# Editing a minibinder against a hemerythrin domain-containing protein

A helical surface that mixes charged and nonpolar side chains poses a double problem: a binder must cover the greasy patches without stranding the charges beside them. The target here, a hemerythrin domain-containing protein from Alphaproteobacteria, offers such a surface to an 88-residue minibinder. All structures and binding outcomes below are computed predictions, and none comes from an assay.

Target sequence: MDSARLIDHIESRYHHAHRRALPELIALSRKVEAVHRDHPKVPAGLAVVLQRMEEELESHMIEEEKHLFPAMRQQASQALDAPILNLRHQHDDHGALLRQVETLTEEFSPPEGACNSWRALYVGTAQLAEDLMQHIHLENNILFPRFAATEHVA

Starting binder sequence: MSYKDEALRILLFLRIDEDDDPEDLLAFFDFLLERAMGSRGRREIRELRRRRGRYRTIRELMRDAIEIIARPLGFTRREKRRLLRKYR

Structure prediction before any mutation:
């Protein structure tokens, strides 16, 4: 898959999916946390982590969509090493947030007798985690290496 | 983000299920009002709690709740109309 088509895929599949999913999951998490605040397994703090993830992902995706991806589509010979390194660091931060989500949800495992909203929250956060990990994989291991100085030469 | 803006965003994006327990939704509205107004929010929810047995559907409960909470939360007329349209 050429780089322009890969970029189209990342934007339409993953950037779109994250923007669509996160507001709904945040609202659902606020509801579950409020309703079940006295339950010993309530994922207290999950909505805050998801809000942080939404903010960081939006800033990250804007930098890609407005600056990095246009430069890549132009097949510029310009050095993209610094912006790519910065975006790889941001991916590490996204991974750390996903680990917090995993911990808060006990690996996306709703407690026995969980209501439909609670189960839907964990199904949705599991799907978000899978999508984000694949999104990061495509960028870190497939797209970005095509534009790094070392791999560009090789 | 203000507490009014947060509450509006939550309500715009929240998916409801007609199998939801009305008491769970009342607890959720109590949470929204408490964040925005502190303990004063309990007054606003009392009217909704008195009516809880009258609702035939969760959609009816949501519409009535929005009518009651929009003014205390500071929603504009346009914002309230947008929320009510969602639960038509």
């Amino acid at each position: 898959m050429d780089s322009a088509r890969l970029i189209d895929h990342i934007e339409s599949r993953y950037h779109h999916a994250h923007r669509r999913a996160l507001p709904e999951l945040i609202a659902l998490s606020r509801k579950v946390e409020a309703v079940h605040r006295d339950h010993p397994k309530v994922p207290a703090g999950l909505a805050v982590v998801l809000q942080r993830m939404e903010e960081e992902l939006e800033s990250h995706m804007i930098e890609e969509e407005k600056h990095l991806f246009p430069a890549m589509r132009q097949q510029a010979s310009q050095a993209l090493d610094a912006p790519i390194l910065n975006l790889r660091h941001q991916h590490d931060d996204h991974g750390a947030l996903l680990r917090q989500v995993e911990t808060l949800t006990e690996e996306f495992s709703p407690p026995e007798g969980a209501c439909n909203s609670w189960r839907a929250l964990y199904v949705g956060t599991a799907q978000l985690a899978e999508d984000l990990m694949q999104h990061i994989h495509l960028e870190n291991n497939i797209l970005f290496p095509r534009f790094a100085a070392t791999e560009h030469v090789a | 983000m203000s507490y009014k803006d947060e509450a509006l965003r939550i309500l715009l994006f929240l998916r409801i299920d007609e199998d939801d327990d009305p008491e769970d939704l009342l607890a959720f509205f109590d949470f929204l009002l408490e964040r925005a107004m502190g303990s004063r929010g309990r007054r606003e929810i009392r009217e909704l709690r008195r009516r809880r047995g009258r609702y035939r559907t969760i959609r009816e409960l949501m519409r009535d709740a929005i009518e009651i909470i929009a003014r205390p939360l500071g929603f504009t007329r346009r914002e309230k109309r947008r929320l009510l349209r969602k639960y038509r």

The site centres on a target helix carrying Pro23, Glu24, Ala27, Arg30, Lys31, Ala34 and Val35. The binder meets it with its first two helices and their connecting loop. Every edit is to the binder, and each variant is compared with the parent sequence, the best design up to that point.

## Ala27 to Lys, Phe31 to Tyr

Changing alanine 27 to lysine and phenylalanine 31 to tyrosine is likely to benefit binding. In the second helix, Lys27 reaches target Val35, where alanine made no steady contact. Tyr31 keeps the ring against target Ala34 but loses packing on Arg30. Elsewhere, binder Asp20 gains a hydrogen bond to target Ser117. Neither edit can be credited alone, and both are carried forward.

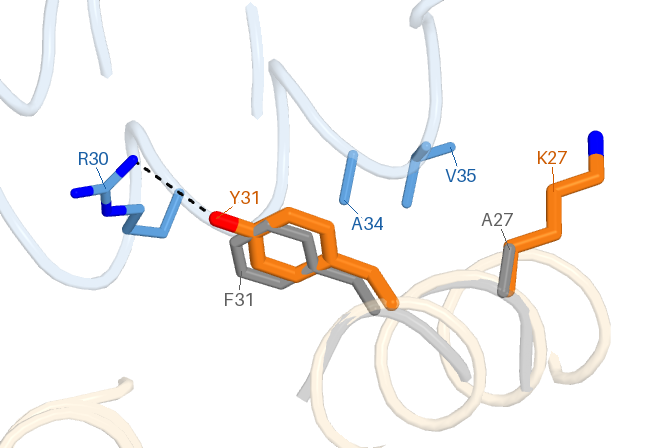
Phenylalanine 31 to tyrosine and alanine 27 to lysine near target Arg30, Ala34 and Val35, with old side chains gray, new ones orange and target residues blue. Only one of the repeated predictions is pictured each time, with dashes for its possible hydrogen bonds; the discussion ignores those that don't recur across predictions.

## Glu6 to Arg, Leu14 to Gln

With glutamate 6 to arginine and leucine 14 to glutamine, predicted binding worsens sharply. In the parent, Glu6 of the first helix forms a salt bridge with target Arg30, while Leu14 in the loop rests on target Ala27 and Lys31. The variant cannot be placed reliably. Charge repulsion and the loss of a nonpolar contact are both plausible causes.

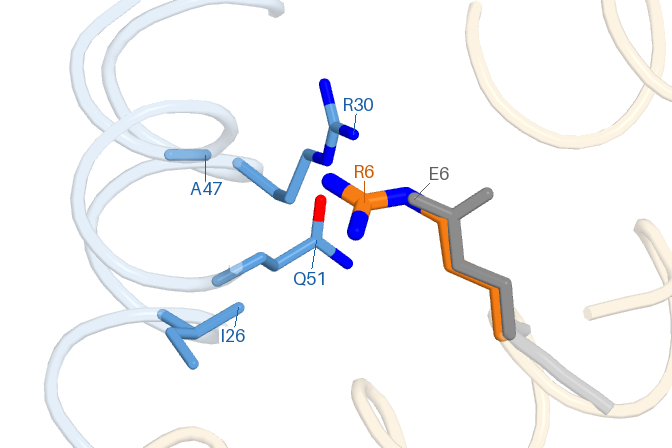
Glutamate 6 to arginine, overlaid on the parent's pose, near target Arg30 and Gln51.

## Phe28 to Tyr

Phenylalanine 28 to tyrosine is expected to weaken binding greatly. This second-helix ring lies against target Arg30 and Lys31 in the parent, and as tyrosine it contacts Lys31 and Ala34 instead. Only a hydroxyl is added, which suggests that the position has little room for extra bulk or polarity.

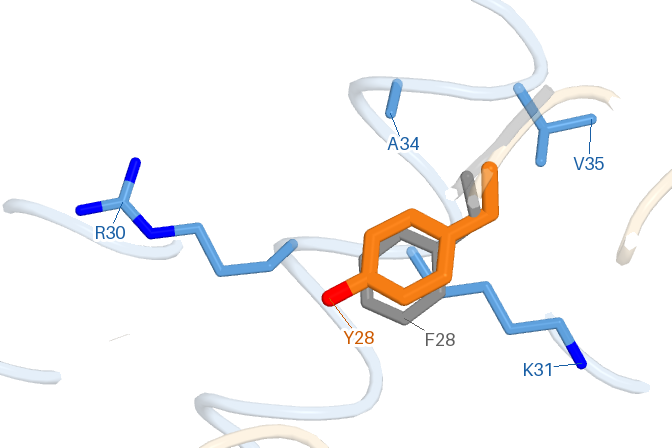
Phenylalanine 28 to tyrosine beside target Arg30, Lys31 and Ala34.

## Glu6 to Ser, Arg9 to Ala, Ile10 to Trp, Arg15 to Glu

With glutamate 6 to serine, arginine 9 to alanine, isoleucine 10 to tryptophan and arginine 15 to glutamate, affinity probably sinks far below the parent's. The edits remove the charges that pair with target Arg30, Glu54 and Glu24, and put a large ring where Ile10 fits against target Ala27 and Arg30. No dependable binding mode emerges, and the causes cannot be separated.

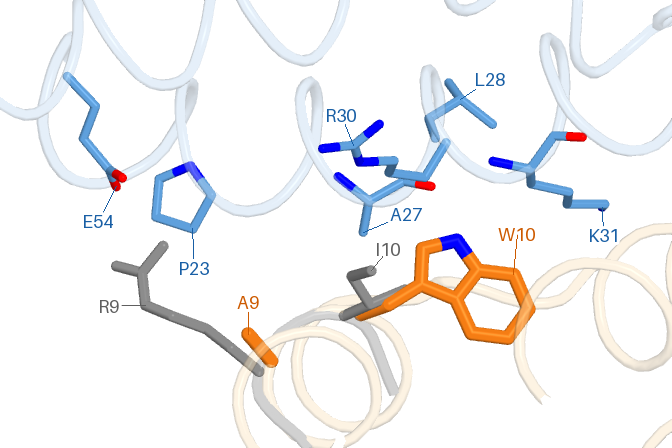
Isoleucine 10 to tryptophan and arginine 9 to alanine, overlaid on the parent's pose, near target Pro23, Ala27, Arg30 and Glu54.

## Asp20 to Trp

Aspartate 20 to tryptophan is likely to be highly detrimental to binding. This loop position keeps its hydrogen bond to target Ser117 but trades a salt bridge with Lys31 for packing. Binder Phe13 also loses contact with target Glu24. A bulky neutral ring appears to be a poor substitute for a small acid beside the lysine.

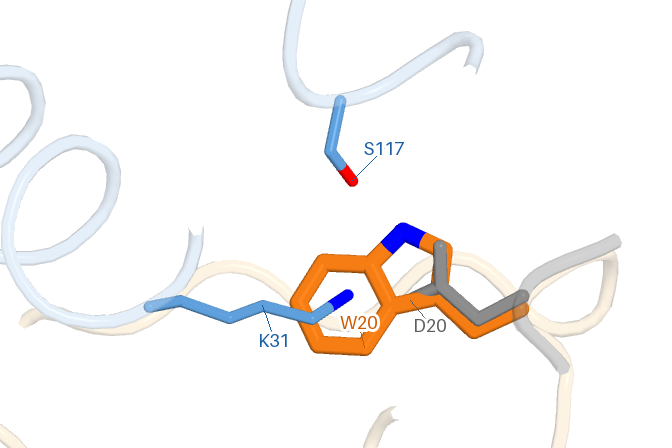
Aspartate 20 to tryptophan beside target Lys31 and Ser117.

## Leu14 to Arg

For leucine 14 to arginine, the prediction is that binding worsens severely. The leucine covers target Ala27 and Lys31, whereas the variant has no well-defined position on the target. Arginine presumably brings charge to a nonpolar patch flanked by lysine. The earlier glutamine variant is also consistent with a preference for nonpolar chemistry here.

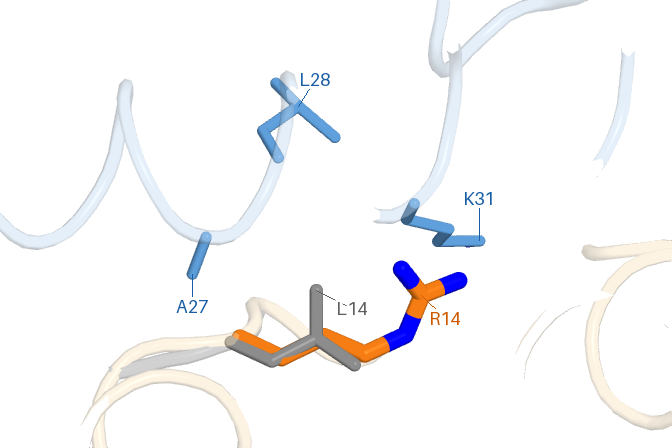
Leucine 14 to arginine, overlaid on the parent's pose, near target Ala27, Leu28 and Lys31.

## Tyr31 to Ile

Tyrosine 31 to isoleucine is expected to weaken binding substantially. The parent's ring sits on target Ala34, and without it the arrangement of the complex becomes uncertain. Phenylalanine also makes that contact, so a flat aromatic side chain may cover the alanine in a way that a shorter, branched one cannot.

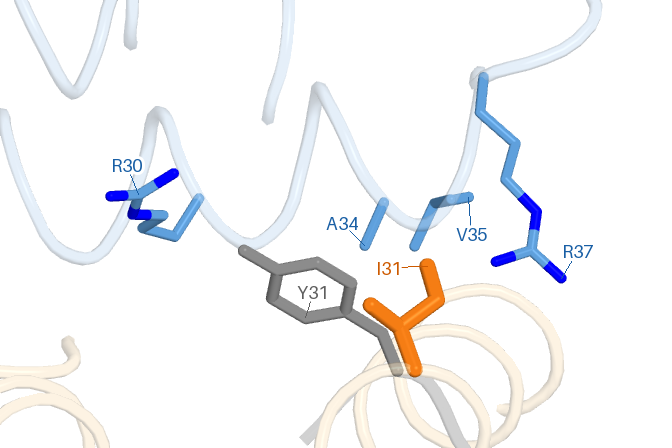
Tyrosine 31 to isoleucine, overlaid on the parent's pose, near target Arg30 and Ala34.

## Phe28 to His, Glu34 to Ile

After phenylalanine 28 to histidine and glutamate 34 to isoleucine, affinity probably falls well below the parent's. The first edit makes the ring against target Arg30 and Lys31 more polar, and the second removes the second helix's salt bridge to target Arg37. Either could explain why no trustworthy complex is obtained.

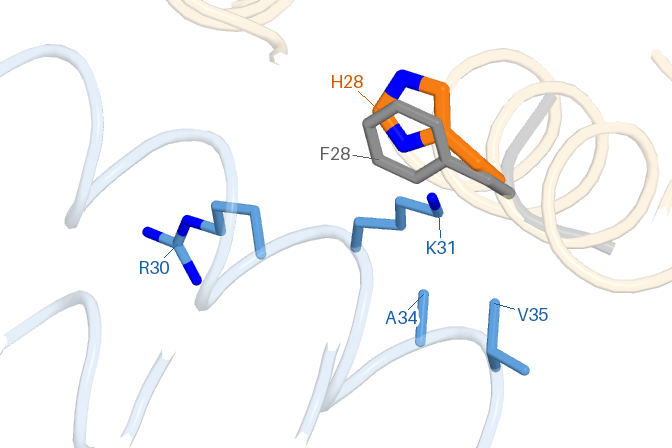
Phenylalanine 28 to histidine, overlaid on the parent's pose, near target Arg30 and Lys31.

## Arg9 to Leu, Asp24 to Leu, Lys27 to Glu, Glu34 to Met

Together, arginine 9 to leucine, aspartate 24 to leucine, lysine 27 to glutamate and glutamate 34 to methionine are likely to be very harmful to binding. In the parent, Arg9 lies on target Pro23 and pairs with Glu54, Asp24 and Lys27 touch target Val35, and Glu34 pairs with target Arg37. The variant's placement is unresolved, perhaps because nonpolar side chains cannot replace those salt bridges.

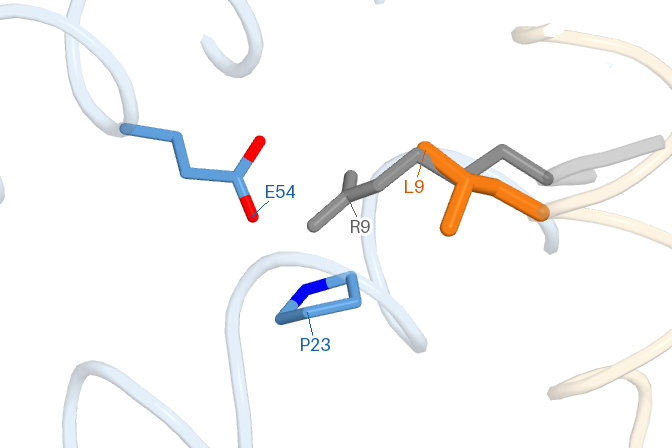
Arginine 9 to leucine, overlaid on the parent's pose, near target Pro23 and Glu54.

## Arg15 to Pro

For arginine 15 to proline, predicted binding improves. The loop gives up its salt bridge to target Glu24, and binder Phe13 loses its contact there too. In exchange, Pro15 and its neighbour Leu14 both settle against target Leu28. This nonpolar packing, possibly helped by a stiffer loop, seems to outweigh the loss. The edit is carried forward.

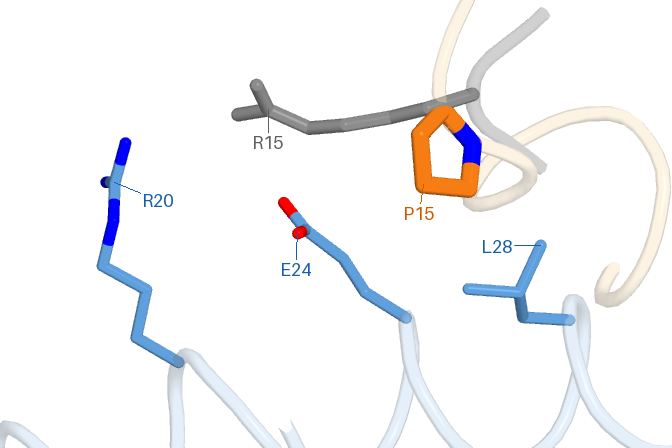
Arginine 15 to proline near target Glu24 and Leu28.

## Glu6 to Asp, Ile10 to Trp, Leu14 to Trp, Tyr31 to Val

Glutamate 6 to aspartate, isoleucine 10 to tryptophan, leucine 14 to tryptophan and tyrosine 31 to valine are jointly expected to weaken binding drastically. They shorten the acid facing target Arg30, enlarge both side chains over Ala27 and remove the ring from Ala34. No convincing docking results. Crowding and lost reach are possible reasons, but no edit is isolated.

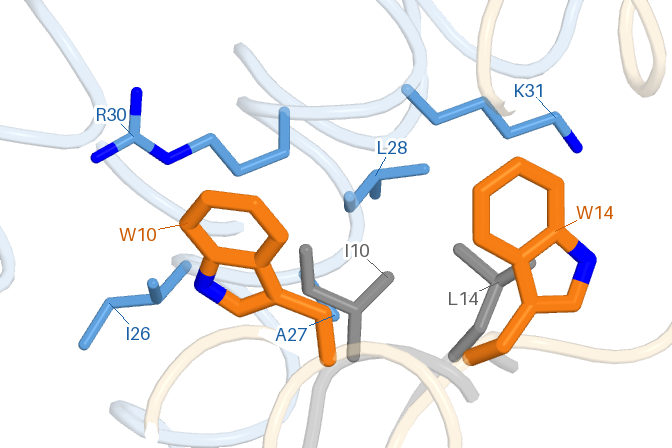
Leucine 14 to tryptophan and isoleucine 10 to tryptophan near target Ala27, Leu28, Arg30 and Lys31.

## Tyr3 to Trp, Pro15 to Arg, Leu25 to Ile, Leu26 to Ile

With tyrosine 3 to tryptophan, proline 15 to arginine, leucine 25 to isoleucine and leucine 26 to isoleucine, affinity probably rises above the parent's. Arg15 restores the salt bridge to target Glu24, while the loop's packing on Leu28 is lost. Trp3 in the first helix newly grazes target Arg30. In the second helix, position 25 still only brushes target Lys31, and position 26 still makes no steady contact.

Elsewhere, binder Glu6 and Tyr31 gain hydrogen bonds to target Gln51 and Arg30 respectively, and Phe13 returns to Glu24. Binder Lys27 loosens from Val35, and Phe28 from Arg30. Since proline previously outperformed arginine, the other edits may contribute by subtly reseating the helices. All four are carried forward.

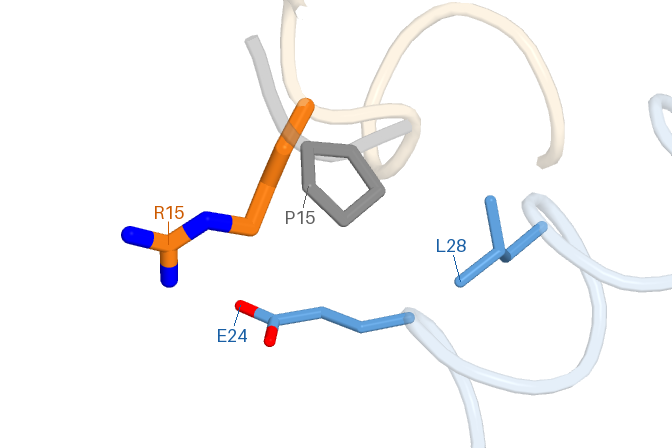
Proline 15 to arginine near target Glu24 and Leu28.

## Asp20 to Glu, Lys27 to Glu

Aspartate 20 to glutamate with lysine 27 to glutamate is likely to be detrimental to binding. Glu20 keeps the bonds to target Lys31 and Ser117, and position 27 remains marginal against Val35. Binder Ile16 and Asp19 gain contacts with target Lys31 and Asn116 respectively, while Tyr31 loses packing on Arg30. These changes do not clearly explain the decline.

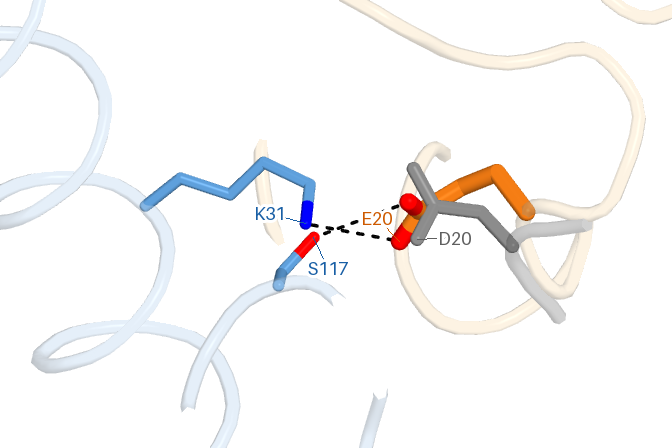
Aspartate 20 to glutamate beside target Lys31 and Ser117.

## Arg15 to His

With arginine 15 to histidine, predicted binding holds about level. Histidine replaces the salt bridge to target Glu24 with a hydrogen bond and packing, while binder Asp20 loses its bond to target Ser117. As with proline, a positive charge appears dispensable here. The parent sequence is retained.

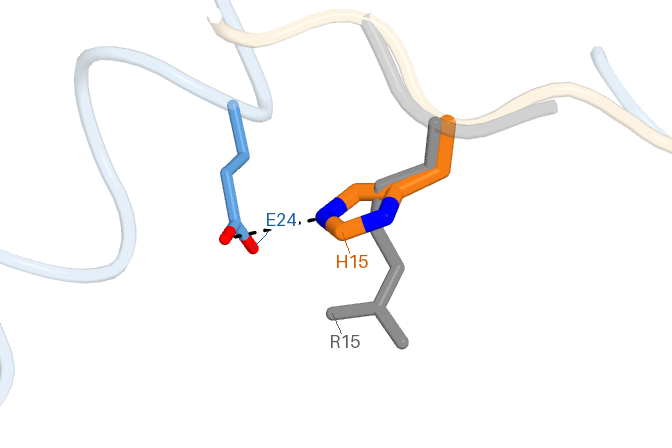
Arginine 15 to histidine beside target Glu24.

## Phe13 to His, Gly41 to Ser, Ile69 to Val, Arg88 to Ala

Phenylalanine 13 to histidine, glycine 41 to serine, isoleucine 69 to valine and arginine 88 to alanine are expected to leave binding roughly as it is. His13 in the first helix keeps contact with target Pro23 but not Glu24, and the other edited positions make no steady target contact. Binder Tyr31 loses packing on target Arg30, and binder Arg40 leaves the like-charged target Arg37, changes that may offset each other. The parent sequence stays.

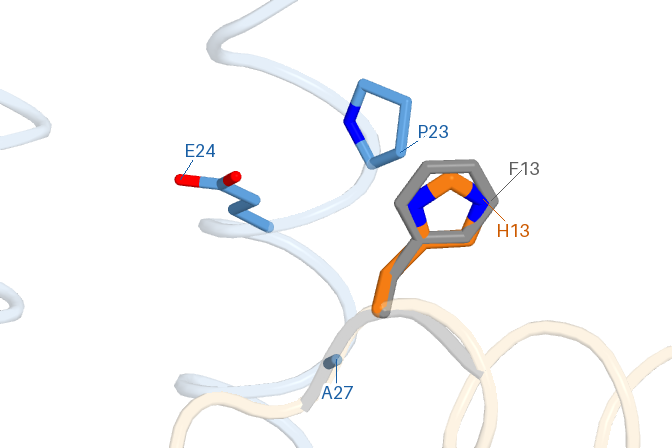
Phenylalanine 13 to histidine near target Pro23, Glu24 and Ala27.

## What this target wants from a binder

The best design overall differs from the start by Trp3, Ile25, Ile26, Lys27 and Tyr31. It is predicted to bind far better, with a confidently modelled interface.

Final binder sequence: MSWKDEALRILLFLRIDEDDDPEDIIKFFDYLLERAMGSRGRREIRELRRRRGRYRTIRELMRDAIEIIARPLGFTRREKRRLLRKYR

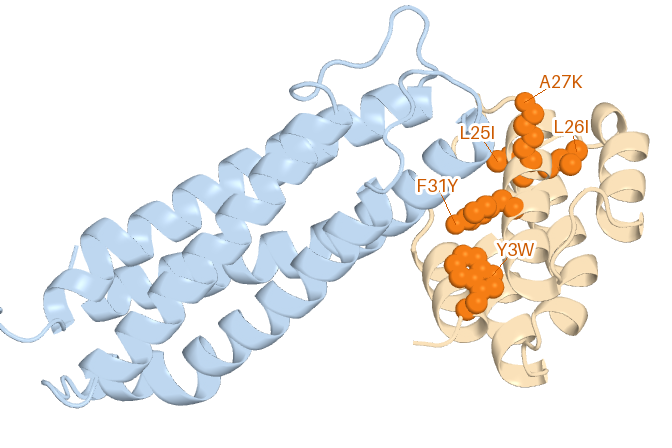
The final complex, with the target pale blue, the binder pale orange and side chains that differ from the start as orange spheres.

The predictions favor a closely fitted nonpolar centre: binder Ile10 and Leu14 over target Ala27, Phe28 against target Lys31, and an aromatic residue at binder position 31 over target Ala34. Around it they favor complementary charges, with binder Glu6, Arg9, Asp20 and Glu34 facing target Arg30, Glu54, Lys31 and Arg37 respectively. Of these charges, only Asp20 is edited alone, and the evidence for Ile10 also comes from combined edits.

Binder position 15 is more permissive, accepting arginine or histidine toward target Glu24, or proline toward Leu28. Position 13 appears to tolerate a smaller ring. The predictions argue against arginine at 14, an added hydroxyl at 28, a branched aliphatic side chain at 31 and tryptophan at 20, and more tentatively against enlarging Ile10 or stripping away the surrounding salt bridges.